Client: Which surface does this minibinder cover? Its target is a Type I restriction enzyme R protein N-terminal domain-containing protein from Nitrospirota.

Target: MDEYLSHIGLTQVQRRVVDFLISHKGYSNEDIEVNREFKIDLLDASFNARADIALKIEGKIFCIIKCVMNSLESWERHSIAFGRVVESYQIPYAIITDSENARVLDVVEGKLISEGLDSIPSRTDARKFINEKAFSPYSKEKAEREKRILYAFDAIGCSTNLD

Starting binder: ESRFEDLLRFFEDDEDDKDVKKFKKKLKKFLKVRKKFKKSGKNSKKLKKDFDEFKDDMHDDLSKFFNRNFR

Here is the predicted structure of the unmutated complex.
């Protein structure tokens, strides 16, 4: 069990967000995965998508977090597509944050819920939510298109690597 | 690099969309800058910042297109 893969690979934004989640929102290290990869299968290809932070309650991912340096809004559509297709069910929350501000998104509805670090759900709130929500899969009819959207955004990320 | 070709093929049917056009223009500029960087052998903080800005801008263009067409 390696809870410290994030220790070596964490950006400053990721580290600050993890610290905030633990110190202000009631999460523990067991609730938090960093740099979590998901394999995504398209009809004629496959690729890996990575969540900067994935939040869990009782082993179930309910929130993915994208840590950015600049624009939060530019990453909203990417985060929505991510949450819709990387698991067998829709991950209900997606958050984009630079560790000073945050945009909290409803993945199912594809809409902004709230802004600010304080609006990030606490562990207590998440516990209640997961007990009340039936985590449904994204539409099979639309899933291939949504995966291709995620693929397009991932291609940009891969192509900007200078190493 | 093959990922860029796949990405351009993905948008073949949307070549007239204003945000797809902006995206493609920025992508082409990015590729020219990257090619120039590889030839010079330079590695600078300014160049890394420029690439991060291209990434954000391309995300914004594609997000506008997708929000309009594939909500």
């Amino acid at each position: 069990m390696d809870e410290y893969l994030s220790h070596i690979g964490l950006t400053q934004v990721q580290r600050r967000v993890v610290d905030f989640l633990i110190s202000h929102k009631g999460y523990s290290n067991e609730d938090i995965e960093v740099n979590r990869e998901f394999k995504i299968d398209l009809l004629d290809a496959s690729f890996n998508a990575r969540a900067d932070i994935a939040l869990k309650i009782e082993g179930k991912i309910f929130c993915i977090i994208k840590c950015v340096m600049n624009s939060l809004e530019s990453w909203e559509r990417h985060s929505i597509a991510f949450g819709r297709v990387v698991e067998s069910y829709q991950i209900p929350y997606a958050i984009i944050t630079d560790s000073e501000n945050a945009r909290v998104l409803d993945v199912v509805e594809g809409k902004l819920i709230s802004e600010g670090l304080d609006s990030i759900p606490s562990r207590t709130d998440a516990r209640k939510f997961i007990n009340e929500k039936a985590f449904s899969p994204y539409s099979k009819e639309k899933a291939e298109r949504e995966k291709r959207i995620l693929y397009a955004f991932d291609a940009i990320g891969c192509s900007t690597n200078l190493d | 690099e093959s990922r860029f070709e796949d990405l351009l093929r993905f948008f073949e049917d949307d070549e007239d969309d204003k945000d797809v056009k902006k995206f493609k223009k920025k992508l082409k500029k990015f590729l020219k800058v990257r090619k120039k960087f590889k030839k010079s052998g330079k590695n600078s903080k300014k160049l890394k910042k420029d690439f991060d800005e291209f990434k954000d801008d391309m995300h914004d263009d594609l997000s506008k297109f997708f929000n309009r067409n594939f909500r």

Consultant: Mainly two helical stretches, around target S74–R77 and R145–I156, plus nearby loops. Every structure and outcome here is computed, not measured, and may be mistaken.

Client: The first mutant combines binder R3->K, H59->Y and S63->N. R3 pairs with target D154, H59 lies against W75, F153 and I156, and S63 grazes S74.

Consultant: The modelled interface holds level, so the starting design remains the current lead. K3 keeps the salt bridge, while Y59 and N63 hydrogen-bond to target backbone, for no net gain.

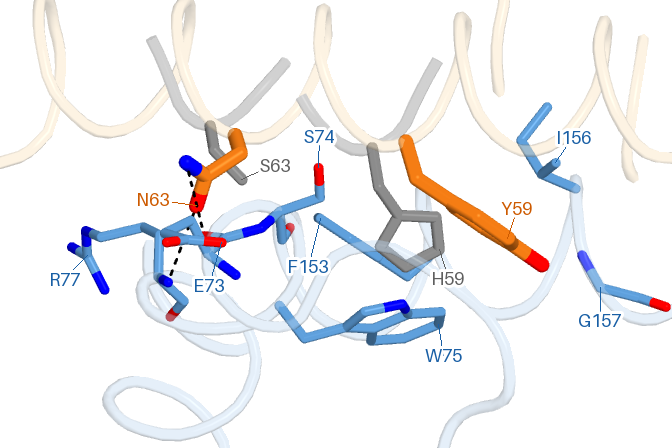
Binder H59->Y and S63->N near target S74, W75 and F153, with old side chains gray, new ones orange and target residues blue. Throughout, dashed lines are the polar contacts of just the one model drawn; the text counts only contacts that most of the models share.

Client: What about S63->N with F70->A? Binder F70 rests against target R145 and I149.

Consultant: This comes out ahead in the prediction and becomes the current lead. The binder shifts, N63 hydrogen-bonds to the backbone of target E73, E76 and R77, and A70 meets R77. Losing the ring may let the helix settle, but neither replacement is tested alone.

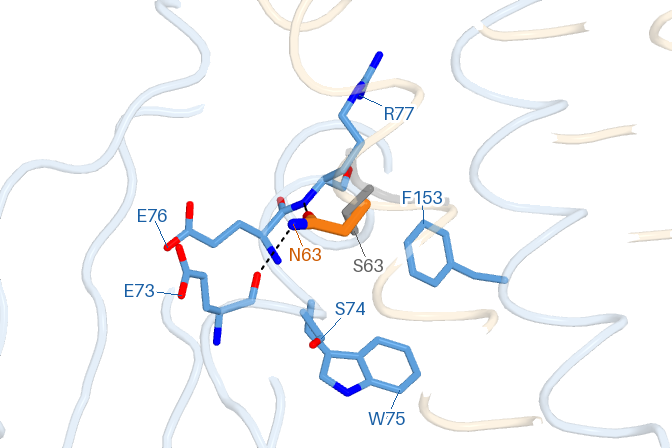
Binder S63->N beside target E73, S74, E76 and R77.

Client: And F51->H with D52->Q? Binder F51 now touches target S159 and T160, and D52 brushes T160.

Consultant: The modelled interface deteriorates. H51 keeps only T160, and Q52 makes no lasting contact. A smaller, more polar ring may cover this patch less well.

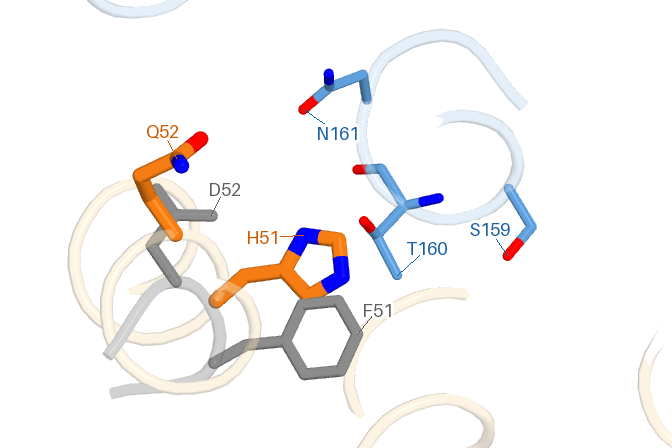
Binder F51->H and D52->Q near target S159 and T160.

Client: Take R34->Y, F37->L and N63->L. Binder R34 hydrogen-bonds to target S159's backbone, F37 touches T160 and L162, and N63 holds the backbone around R77.

Consultant: That falls far behind in the prediction, and the binder cannot be placed reliably. Leucine cannot make asparagine's side-chain hydrogen bonds, but any of the replacements could be responsible.

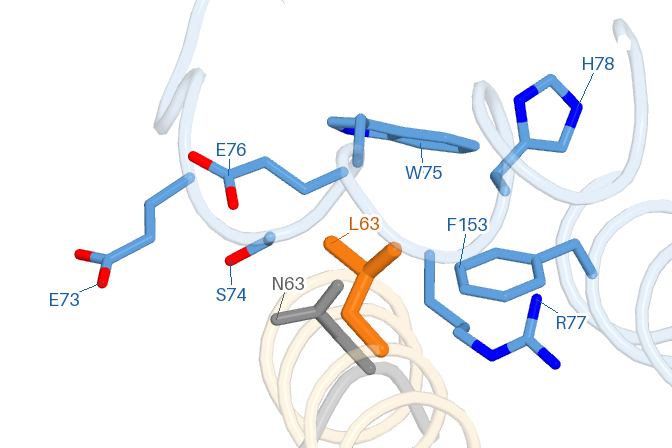
Binder N63->L, overlaid on the earlier pose, near target E73, S74 and R77.

Client: How about D6->R, F10->Y and N69->D? Binder D6 hydrogen-bonds to target Y151, F10 contacts L42, R148 and Y151, and N69 skims R145.

Consultant: The modelled interface improves, and all three carry forward. R6 keeps the Y151 bond and reaches target A45, Y10's hydroxyl finds D44, and D69 forms a salt bridge with R145. Each plausibly suits its surroundings, though their shares cannot be separated.

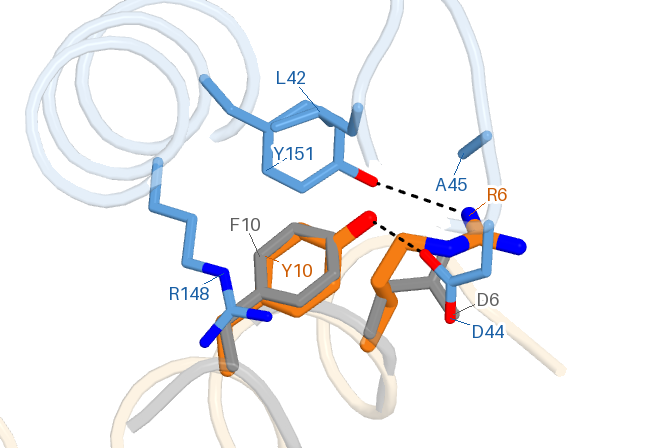
Binder F10->Y and D6->R among target L42, D44, A45, R148 and Y151.

Client: What does H59->Y do alone? Binder H59 sits against target W75, F153 and I156, hydrogen-bonding to F153's backbone.

Consultant: It draws level in the prediction, so histidine stays. Tyrosine keeps those neighbours and bonds to target G157's backbone instead, apparently an even trade.

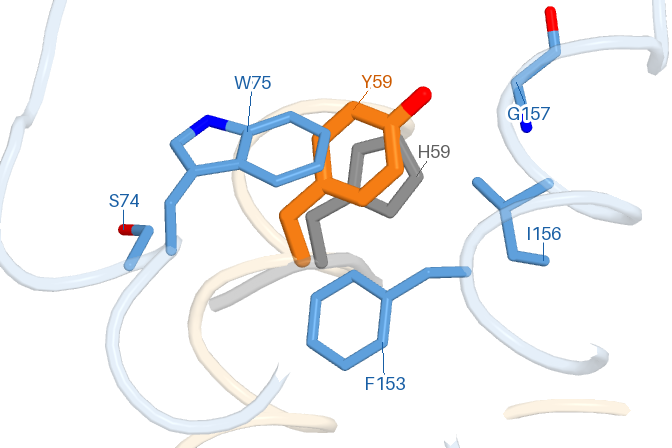
Binder H59->Y beside target W75, F153, I156 and G157.

Client: And F4->I? Binder F4 touches target A155 and S159.

Consultant: The modelled interface is essentially unchanged, and the current lead stands. I4 keeps only A155, suggesting that the ring is dispensable.

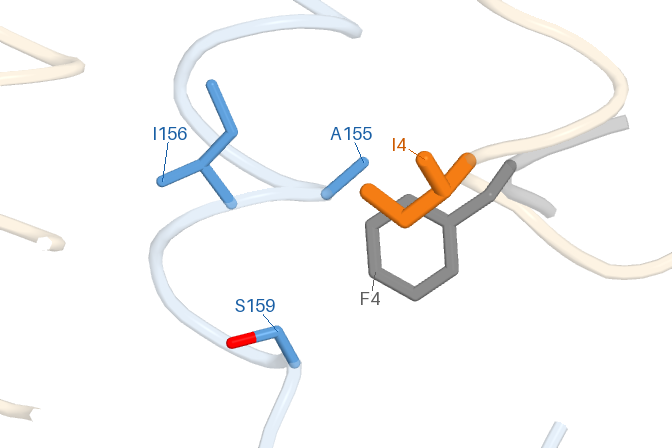
Binder F4->I near target A155 and S159.

Client: Binder L7 nestles against target Y151 and A152. What happens with L7->Y?

Consultant: The modelled interface deteriorates sharply. Y7 retains only A152, and binder R3 and R6 also lose contacts with Y151. The ring is probably too bulky for where these helices meet.

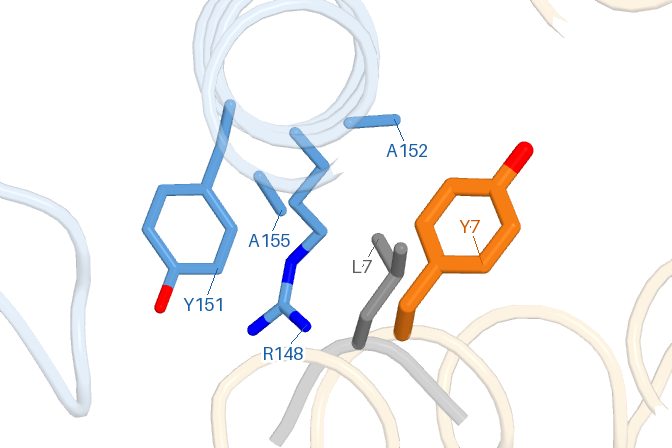
Binder L7->Y against target Y151 and A152.

Client: Consider R6->F with H59->L. Binder R6 contacts target A45 and hydrogen-bonds to Y151, while H59 bonds to F153's backbone.

Consultant: This pair comes out behind in the prediction. F6 lies against target L42 and Y151, and L59 keeps its hydrophobic neighbours, but both hydrogen bonds disappear. Nonpolar contact alone may not compensate.

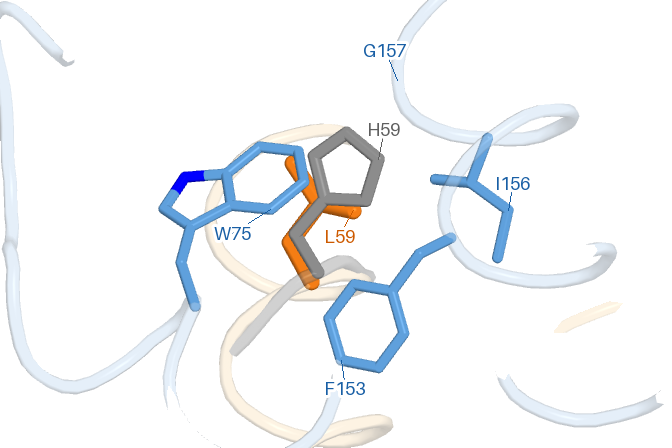
Binder H59->L beside target W75, F153 and I156.

Client: What of L7->F with F37->M? Binder L7 touches target Y151 and A152, while F37 now has no persistent partner.

Consultant: The prediction puts it far behind. M37 reaches target L162, but F7 loses Y151 just as tyrosine did. That fits crowding at position 7, although M37 may contribute.

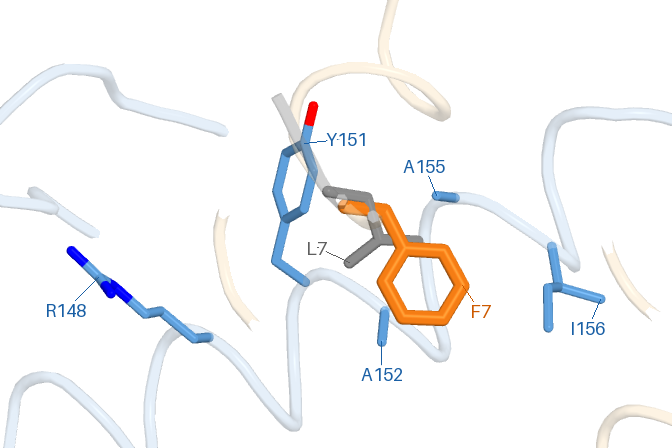
Binder L7->F near target Y151 and A152.

Client: And F66->Y? Binder F66 lies against target R77 and I149, with a backbone hydrogen bond to R77.

Consultant: Here the modelled interface improves, giving a new current lead. Y66 keeps both neighbours without that bond, while binder L7 gains target I156 and binder D13 pairs with R148. The hydroxyl has no evident partner, so local contacts leave the gain unexplained.

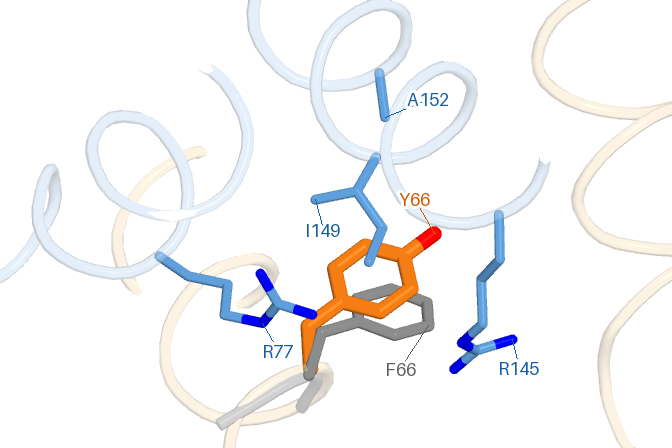
Binder F66->Y beside target R77 and I149.

Client: Binder N63 touches target S74 and bonds to the backbone of E73 and R77. How does N63->D fare?

Consultant: It comes out far behind in the prediction. D63 bonds to the backbone of target E76 and R77 but loses E73. Unlike an amide, a carboxylate cannot donate hydrogen bonds, and the nearby glutamates probably repel it.

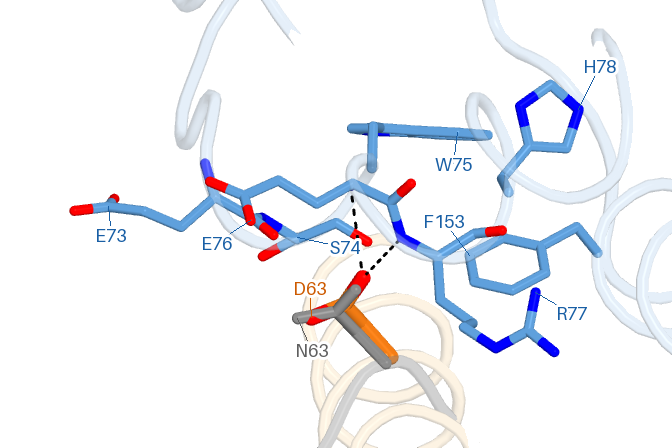
Binder N63->D near target E73, S74, E76 and R77.

Client: Take R3->K with R34->D. Binder R3 hydrogen-bonds with target Y151 and A155, while R34 no longer holds onto the target.

Consultant: The modelled interface deteriorates badly. K3 loses the A155 bond, D34 finds no partner, and binder salt bridges to target R145 and R148 disappear. R3->K was tolerated in an earlier combination, which casts suspicion on D34.

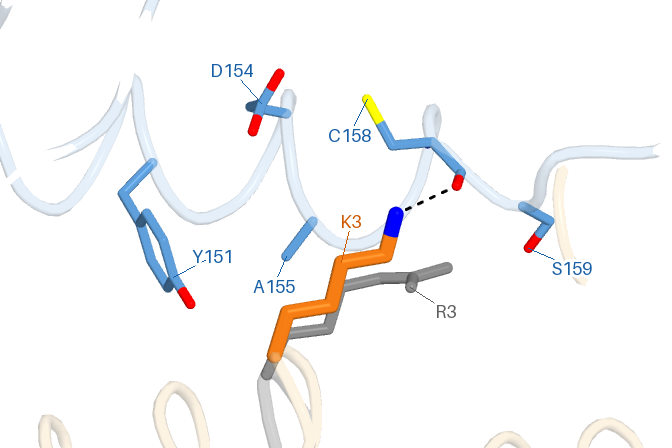
Binder R3->K near target Y151 and A155.

Client: What about K18->P, R34->D and H59->Y? Of these binder residues, only H59 engages the target, at W75, F153 and I156.

Consultant: Together they land far behind in the prediction, although D34 hydrogen-bonds to target S159 and Y59 to G157's backbone. P18 stays clear of the target. H59->Y was neutral alone, so the charge reversal or a helix-disturbing proline seems likelier to blame.

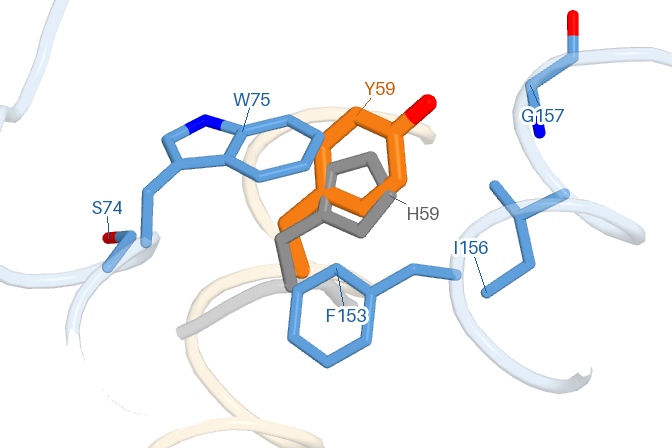
Binder H59->Y near target W75, F153, I156 and G157.

Client: And R3->K, R34->D and N67->T? Binder R3 bonds with target Y151 and A155, R34 is unengaged, and N67 rests against R77.

Consultant: The modelled interface deteriorates steeply. K3 keeps both bonds, D34 stays unpartnered, and the shorter T67 only grazes target R77. Losing that contact may matter, but D34 is again present.

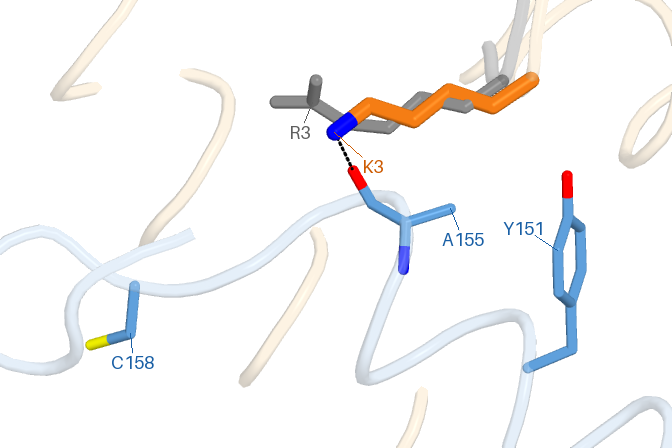
Binder R3->K beside target Y151 and A155.

Client: How does R34->D do with R71->P? Neither binder residue consistently contacts the target.

Consultant: It trails far behind in the prediction. P71 touches target E109, but binder D13 and D14 lose their salt bridges to R148. Every mutant containing D34 does poorly, though it is never tested alone and its own contacts don't explain why.

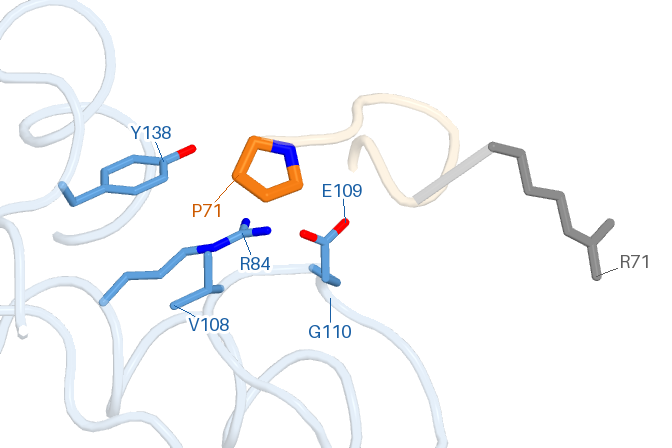
Binder R71->P near target V108, E109 and G110, with the old binder overlaid on the new pose.

Client: Which design is best overall?

Consultant: The one carrying D6->R, F10->Y, S63->N, F66->Y, N69->D and F70->A. It comes out far ahead of the start in the prediction, with a confidently modelled interface.

Final binder: ESRFERLLRYFEDDEDDKDVKKFKKKLKKFLKVRKKFKKSGKNSKKLKKDFDEFKDDMHDDLNKFYNRDAR

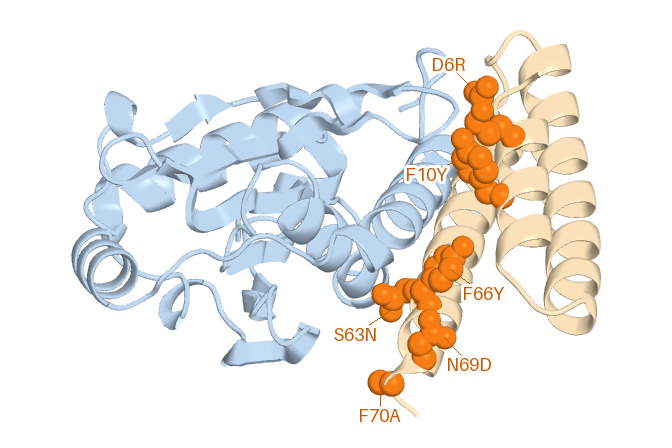
The final complex, with the target pale blue, the binder pale orange and side chains that differ from the start as orange spheres.

Client: So what does this target want from a binder?

Consultant: The predictions favor hydrophobic contact with target A152, F153 and I156, supplied by binder L7, F30, M58 and L62. Binder position 59 takes a ring that can hydrogen-bond, histidine or tyrosine, beside target W75. Position 63 suits asparagine's neutral amide against the backbone of target E73 and R77, and position 66 suits tyrosine against R77 and I149.

Around that core, the favored design matches polar partners. Binder R3 and R6 flank target Y151, binder R9 and Y10 engage target D44, and binder D13, D14, E15 and D69 meet target R145 and R148.

The predictions argue most clearly against aromatic bulk at binder position 7 and negative charge at 63. Less certainly, since these replacements come only in combinations, they disfavor aspartate at 34, histidine at 51, and purely nonpolar side chains at 6, 59 and 63.